# Designing a minibinder for an XdhC/CoxF maturation factor

The target is a xanthine and CO dehydrogenases maturation factor of the XdhC/CoxF family, from Paracoccaceae, possibly a single domain of it.

Target sequence: MVVFGEGPEADGFAMLAAAAGYPVARPDRARPEEIDPRSAVVLFFHDHERELDILTAALDSDAFWIGAQGSRTAHARRCEGLQDRGVAKPAIDRVRGPIGLIPGTRDPRVLSISVLAEIIEAAR

Starting binder sequence: SEEENRRRVEEAAARLEEYKRRVERLKGKISEEDYEQLLELHKLGIRLLAKIAEKGSGEAADRLVILVIFLLQIIDRALERLEAQ

Structure prediction before any mutation:
Amino acid sequence: MVVFGEGPEADGFAMLAAAAGYPVARPDRARPEEIDPRSAVVLFFHDHERELDILTAALDSDAFWIGAQGSRTAHARRCEGLQDRGVAKPAIDRVRGPIGLIPGTRDPRVLSISVLAEIIEAAR
Amino acid sequence: SEEENRRRVEEAAARLEEYKRRVERLKGKISEEDYEQLLELHKLGIRLLAKIAEKGSGEAADRLVILVIFLLQIIDRALERLEAQ
Repeated sequence: MVVFGEGPEADGFAMLAAAAGYPVARPDRARPEEIDPRSAVVLFFHDHERELDILTAALDSDAFWIGAQGSRTAHARRCEGLQDRGVAKPAIDRVRGPIGLIPGTRDPRVLSISVLAEIIEAAR
Repeated sequence: SEEENRRRVEEAAARLEEYKRRVERLKGKISEEDYEQLLELHKLGIRLLAKIAEKGSGEAADRLVILVIFLLQIIDRALERLEAQ
């Protein structure tokens, strides 16, 4: 797992993924050469420009799952921002959002369970 | 171990059935928001068990069992709190 962001959502997800037996990295930037096809990339913050920088770099990797926390509206804005940066639609479509099996939850622990379960399912 | 995971899955299924009955007894006695949240947590639990059954055994199944265990702790605490008010 490659986890980006600060705060209870990012911390809780990283702790849960580690407890479930996943290797977890929390880098300061996306390095596509260090992200392999067995990696999932998850973003948990709302700094729009930093989020787009991370997503643009992560989309140069072969990660099997790339997703970012946010509402349907935030996801639409995120996709528009990637398009404005010249990212091709097939690459933009790799970004999942809203993330999680029940994405509207207010409890970070439930969100973490819901998101990790989605990733485990996709890893098939 | 596969035997340990099987035992945990059977226990989790029994606990989710009990939680469903407890949630139904709270209908009309707690806020609609709390009731709906309990239903969503129960649905997530059922969905996780179904995914474990689909995976059978292996690392994915083992990891989903861990998630179910954490979810059951959250549900149990929520039910105890709401039943006490």

Every structure and effect described here comes from computational prediction, and none has been measured.

## Trial 1: Position 63

Changing binder arginine 63 to glutamate scores far below the starting design, which remains the template, the best design so far. Arg63, on the binder's third helix, hydrogen-bonds to the backbone of target Ala20 and Gly21 and rests against Ala20 and Tyr22. The variant cannot be placed reliably on the target. Glutamate is shorter and cannot donate hydrogen bonds to backbone carbonyls, which may explain the loss.

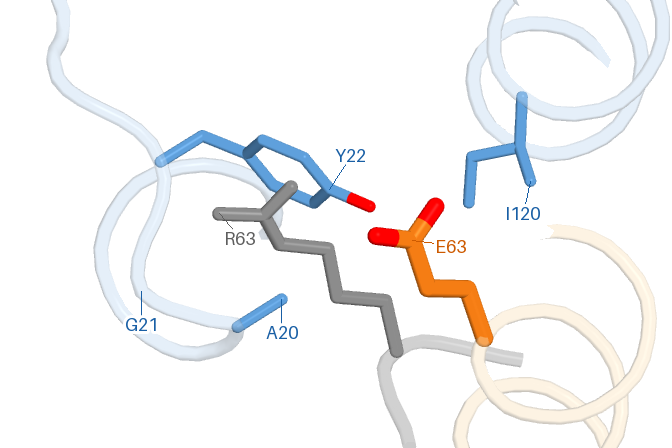
Arginine 63 to glutamate near target Ala20, Gly21 and Tyr22, with the old side chain gray, the new one orange and target residues blue. The close-ups each come from a single predicted structure, whose polar contacts are dashed; the text goes by what most predictions agree on, which may be fewer bonds.

## Trial 2: Position 71

Leucine 71 to glutamine, in the third helix, scores level with the template and is not kept. Leu71 lies against target Ile113, whereas glutamine only grazes Val110 and Ile113. Binder Leu44 and Leu48 pick up contact with Ile113, perhaps compensating.

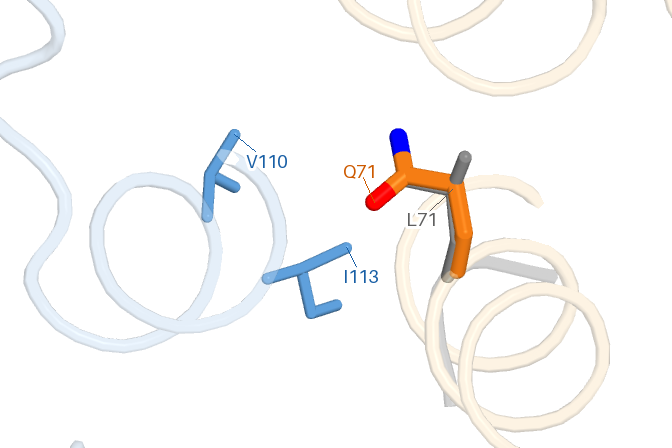
Leucine 71 to glutamine beside target Val110 and Ile113.

## Trial 3: Positions 44 and 74

Leucine 44 to isoleucine, together with isoleucine 74 to glutamine, underperforms in silico. In the second helix, Ile44 keeps target Ile102 but loses Leu101. In the third, Gln74 keeps target Arg109 but loses Val110. Each gives up a hydrophobic contact, so either could be responsible.

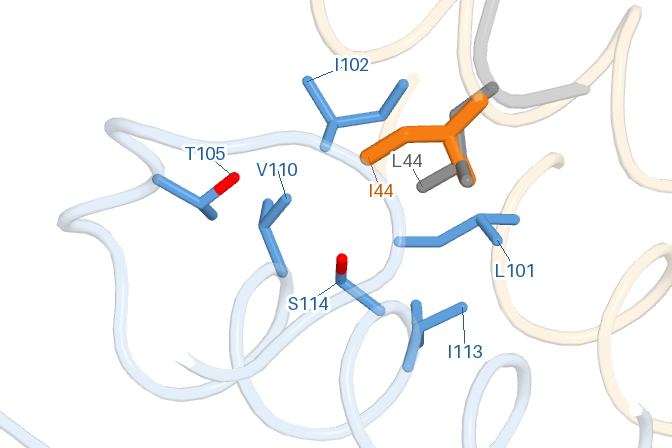
Leucine 44 to isoleucine near target Leu101, Ile102 and Ile113.

## Trial 4: Position 67

Leucine 67 to glutamate is computed to be strongly unfavorable. Leu67 extends from the third helix into a patch formed by target Leu16, Leu116 and Ala117. No dependable complex emerges for the variant, probably because burying a carboxylate there strips away its water without offering a polar partner.

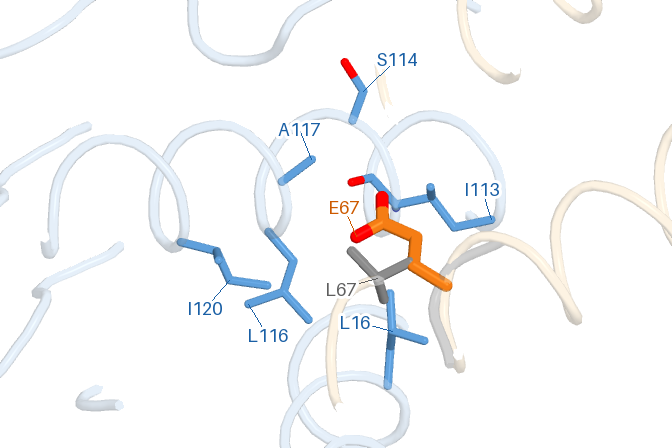
Leucine 67 to glutamate, overlaid on the template's pose, near target Leu16, Leu116 and Ala117.

## Trial 5: Positions 33 and 37

Glutamate 33 to glycine, with glutamine 37 to asparagine, leaves the prediction essentially unchanged, and the template stays. On the second helix, Glu33 forms a salt bridge with target Arg106, which Gln37 only brushes. Neither replacement keeps a lasting contact, suggesting that this salt bridge contributes little here.

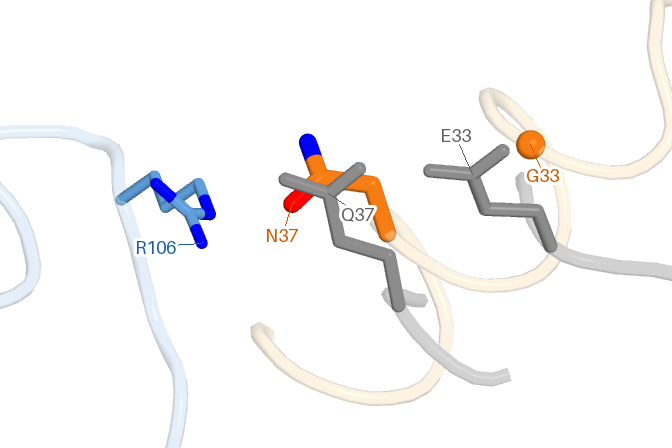
Glutamate 33 to glycine and glutamine 37 to asparagine near target Arg106.

## Trial 6: Positions 51 and 67

Lysine 51 to arginine, combined with leucine 67 to phenylalanine, scores far below the template. Lys51, in the second helix, contacts target Leu101 and pairs with Glu121, while Leu67 fills the hydrophobic patch. The variant's placement is uncertain. A rigid ring may crowd that patch, but the arginine could also be at fault.

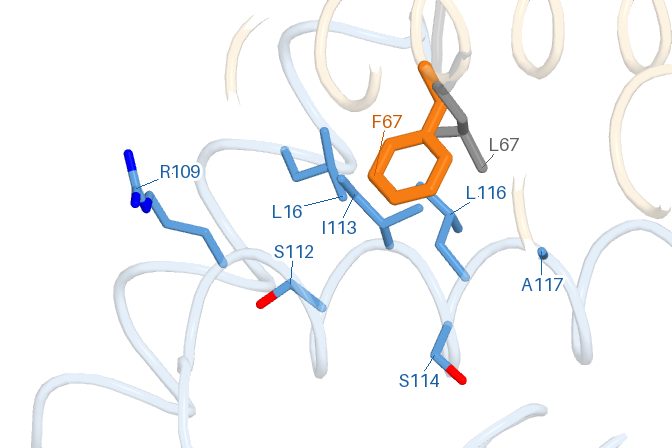
Leucine 67 to phenylalanine, overlaid on the template's pose, near target Leu16, Ile113 and Leu116.

## Trial 7: Position 67

Leucine 67 to valine is computed to be neutral and is not adopted. Valine keeps target Leu116 and trades Leu16 and Ala117 for Ile113. Elsewhere, binder Arg47 takes over the salt bridge to target Glu121 from Lys51, and Arg63 loses its hydrogen bond to Ala20. The interface apparently adjusts to a somewhat smaller branched hydrophobe.

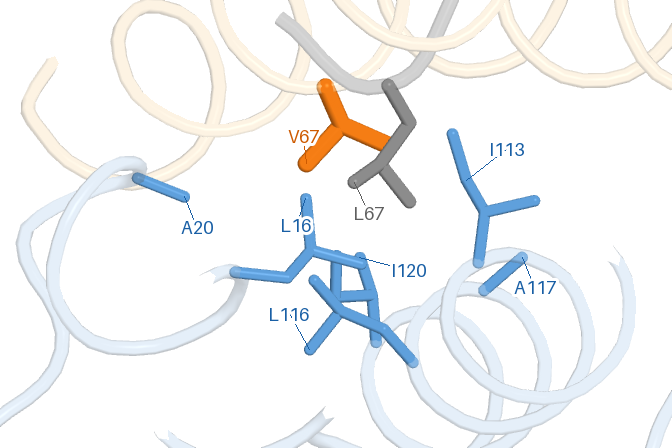
Leucine 67 to valine near target Leu16, Ile113 and Leu116.

## Trial 8: Position 33

With glutamate 33 changed to valine, the design scores about even with the template, which stands. The salt bridge to target Arg106 disappears, and valine finds no lasting partner. This agrees with trial 5: the charge at position 33 seems dispensable.

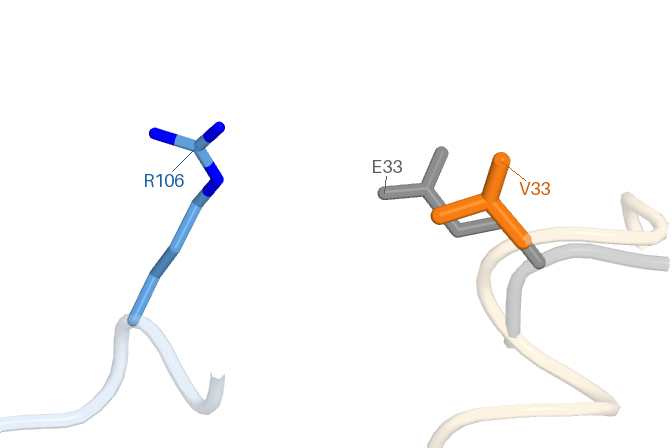
Glutamate 33 to valine near target Arg106.

## Trial 9: Position 67

Leucine 67 to alanine underperforms in silico. Where leucine meets target Leu16, Leu116 and Ala117, alanine only skims Ile113 and Leu116. Since valine is tolerated, a lone methyl group probably falls short of the bulk this site needs.

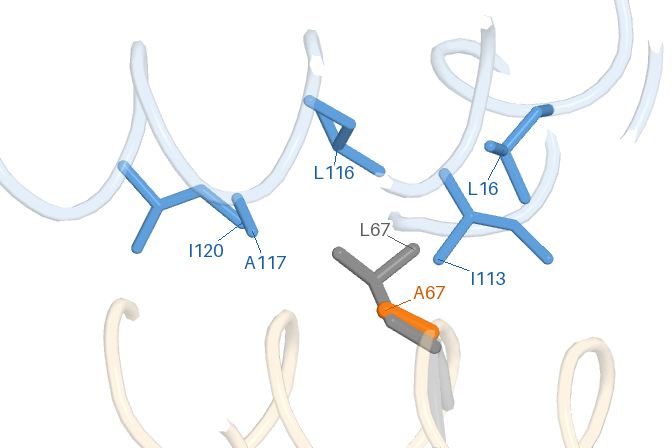
Leucine 67 to alanine near target Leu16, Ile113 and Leu116.

## Trial 10: Positions 33, 47 and 63

Glutamate 33 to tryptophan, arginine 47 to isoleucine and arginine 63 to methionine together score below the template. Trp33 leans on target Arg106 without a salt bridge, and residue 47, in the second helix, shifts from target Leu101 to Ile102. Met63 lies against target Ala20, Tyr22 and Ile120 but makes no backbone hydrogen bonds. Their loss would fit trial 1, though the substitutions cannot be separated.

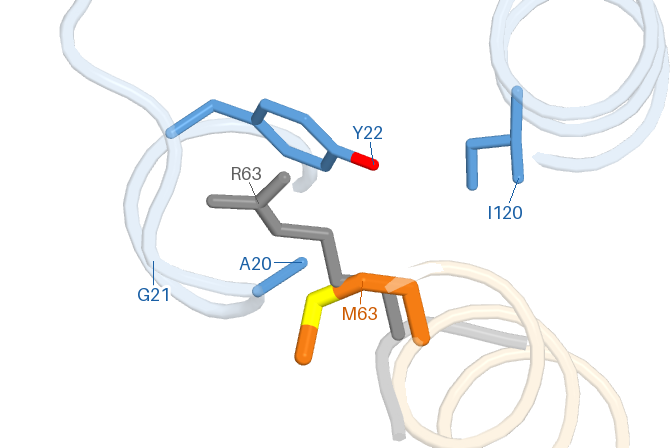
Arginine 63 to methionine near target Ala20, Gly21, Tyr22 and Ile120.

## Trial 11: Position 41

Leucine 41 to tyrosine outperforms the template in silico and replaces it. From the second helix, leucine reaches only target Val110, while tyrosine spans both Val110 and Ile102. Binder Leu44 also gains contact with target Ser114. The broad ring likely helps by covering more hydrophobic surface where the target's loop meets its helix.

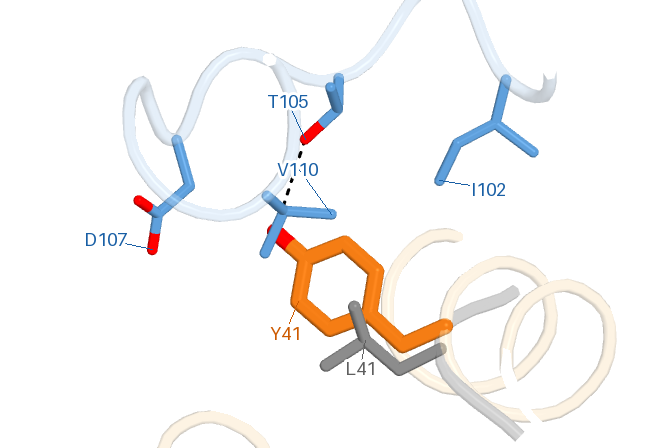
Leucine 41 to tyrosine near target Ile102, Thr105 and Val110.

## Trial 12: Position 71

Leucine 71 to phenylalanine is computed to be unfavorable. In the current template, Leu71 touches target Val110 and Ile113. Phenylalanine does too, but binder Ile74 loses Val110. Because glutamine was tolerated earlier, the difficulty is more plausibly the ring's bulk than a change in hydrophobicity.

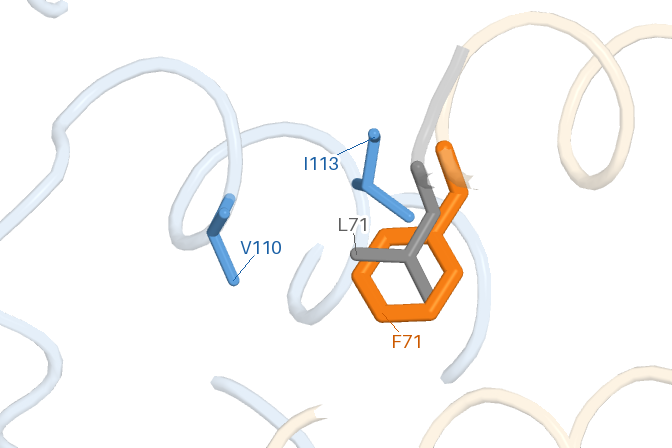
Leucine 71 to phenylalanine beside target Val110 and Ile113.

## Trial 13: Positions 23 and 37

Valine 23 to isoleucine, with glutamine 37 to glutamate, scores above the template, and both carry forward. Residue 23, in the first helix, has no persistent target contact in either form. Gln37 rests on target Thr105, whereas Glu37 lies along Arg106 and forms a salt bridge with it. Binder Lys51 meanwhile loses its bridge to target Glu121. The new charge pair is a plausible cause, but an indirect effect of Ile23 cannot be excluded.

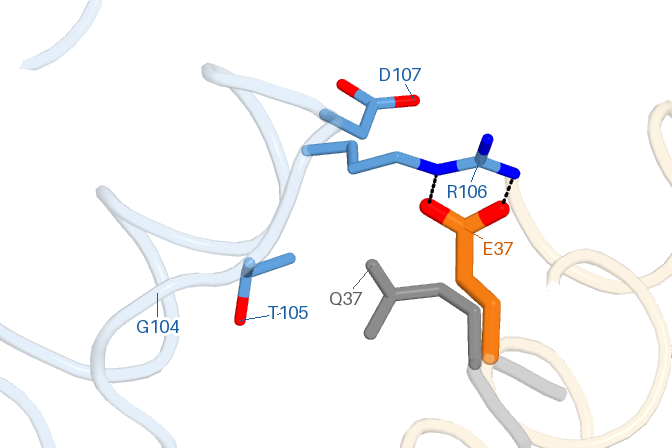
Glutamine 37 to glutamate near target Thr105 and Arg106.

## Trial 14: Positions 44, 51 and 71

Leucine 44 to isoleucine, lysine 51 to arginine and leucine 71 to tyrosine jointly underperform by a wide margin in silico. In the template, Leu44 meets target Leu101, Ile102 and Ser114, Lys51 meets Glu121, and Leu71 meets Val110 and Ile113. The variant has no trustworthy pose to compare. Ile44, Arg51 and a ring at 71 have each appeared in a lower-scoring design, so none can be singled out.

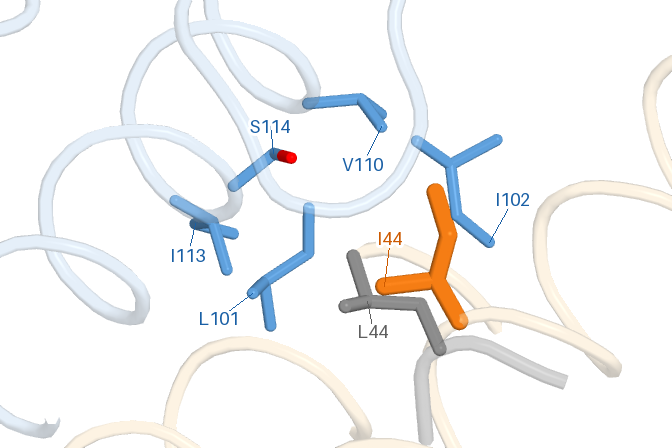
Leucine 44 to isoleucine near target Leu101, Ile102 and Ser114.

## Trial 15: Position 67

Leucine 67 to methionine scores below the template. Methionine retains target Ile113, Leu116 and Ala117 but exchanges Leu16 for Ile120, and binder Tyr41 loses target Ile102. Valine also gives up Leu16 without penalty, so that loss alone is a weak explanation. A compact, branched shape may suit the site better than a long, flexible one.

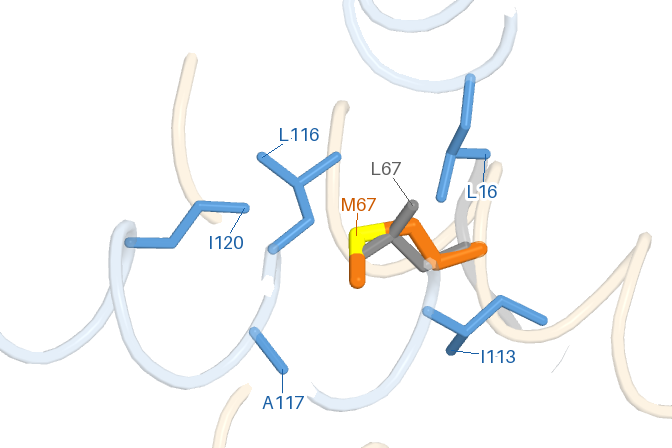
Leucine 67 to methionine near target Leu16, Leu116 and Ile120.

## Trial 16: Positions 34, 67 and 74

The combination of aspartate 34 to glycine, leucine 67 to arginine and isoleucine 74 to alanine is computed to be highly unfavorable. In the template, Asp34 on the second helix pairs with target Arg106, Leu67 fills its patch, and Ile74 contacts target Arg109 and Val110. The variant finds no reliable binding position. A buried charge at 67 would echo trial 4, although the other substitutions remove useful-looking side chains too.

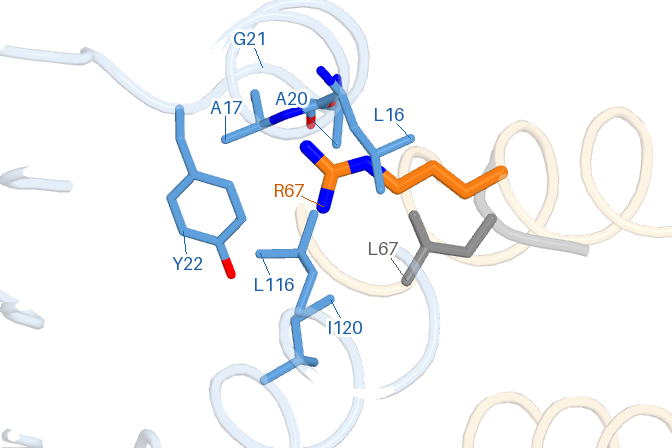
Leucine 67 to arginine, overlaid on the template's pose, near target Leu16, Ala20 and Leu116.

## Trial 17: Positions 47, 66 and 77

Arginine 47 to lysine, isoleucine 66 to phenylalanine and arginine 77 to glutamate together outperform the template in silico, and all are kept. In the third helix, Ile66 reaches only target Ala20, while Phe66 covers Leu16, Ala19 and Ala20. Further along, Arg77 sits near the like-charged target Arg109, and Glu77 makes a salt bridge there instead.

Arg47 touches target Leu101 and, in this template, pairs with Glu121. Lys47 instead hydrogen-bonds to the Leu101 backbone, and binder Lys51 resumes the bridge to Glu121. Some hydrophobic contacts are lost, including that of binder Tyr41 with target Ile102. Wider coverage and relieved repulsion could both help, but neither is tested alone.

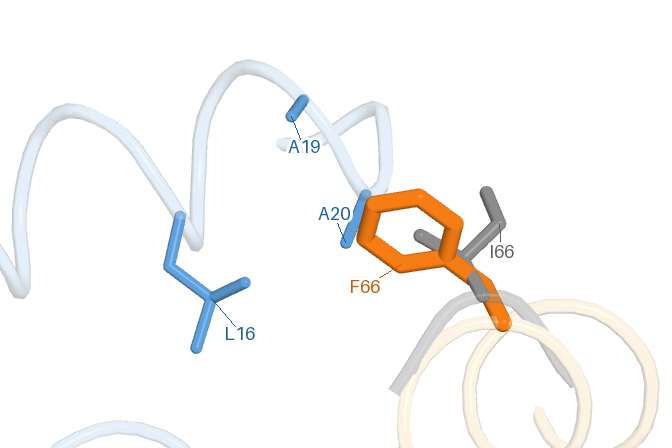
Isoleucine 66 to phenylalanine against target Leu16, Ala19 and Ala20.

## Trial 18: Position 51

Lysine 51 to leucine is computed to be favorable and gives the new template. Lysine contacts target Leu101 and forms a salt bridge with Glu121, whereas leucine simply rests against Glu121. Binder Lys47 swaps its backbone hydrogen bond for close contact with target Leu101 and Ile102. The contacts do not fully explain the gain, though leucine may cost less to bury than a flexible, charged lysine.

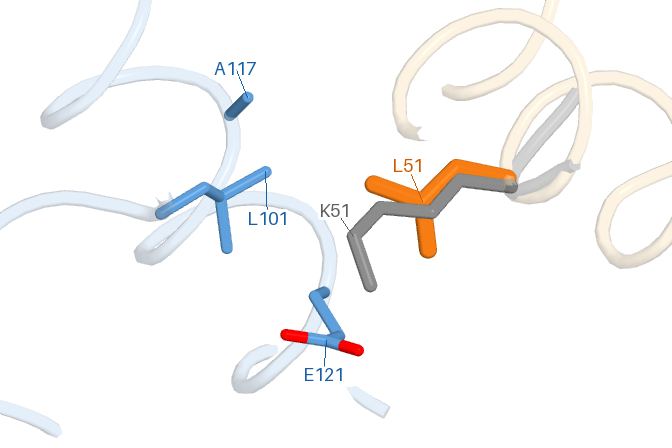
Lysine 51 to leucine near target Leu101, Ala117 and Glu121.

## What the predictions favor

The best design is that of trial 18, which scores far above the start and has a confidently predicted interface. It carries the substitutions to Ile23, Glu37, Tyr41, Lys47, Leu51, Phe66 and Glu77.

Final binder sequence: SEEENRRRVEEAAARLEEYKRRIERLKGKISEEDYEELLEYHKLGIKLLALIAEKGSGEAADRLVFLVIFLLQIIDEALERLEAQ

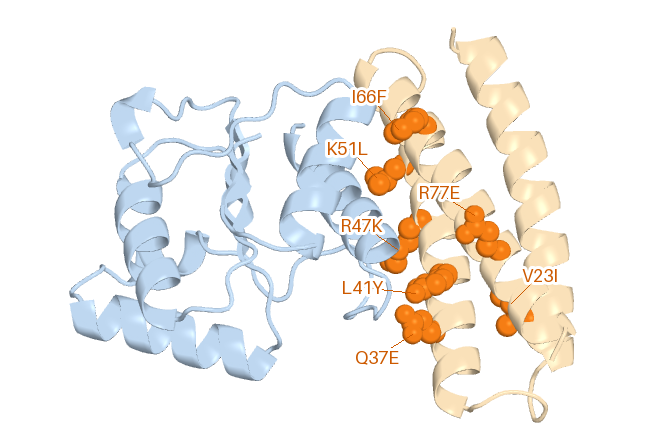
The final complex, with the target pale blue, the binder pale orange and side chains that differ from the start as orange spheres.

The predictions favor a hydrophobic face built from the binder's second and third helices. Position 67 needs a medium-sized branched side chain, leucine or valine, against target Leu116 and its neighbors. Binder Leu44, Leu64, Phe70, Leu71 and Ile74 extend this face. Tyrosine is favored at 41, near target Val110, and leucine at 51, beside target Glu121. Phenylalanine at 66, over target Leu16, Ala19 and Ala20, is supported as part of a combination.

Around that face, the predictions favor binder Arg63 for its hydrogen bonds to the target backbone at Ala20 and Gly21. Glutamates at binder 37 and 77 complement target Arg106 and Arg109, though each arrives with other substitutions. Not every salt bridge matters: those from positions 33 and 51 appear expendable.

The substitutions to avoid are a charge, alanine or methionine at 67, glutamate at 63 and an aromatic ring at 71. Isoleucine at 44, arginine at 51, phenylalanine at 67 and glutamine or alanine at 74 also deserve caution, although they appear only in combinations.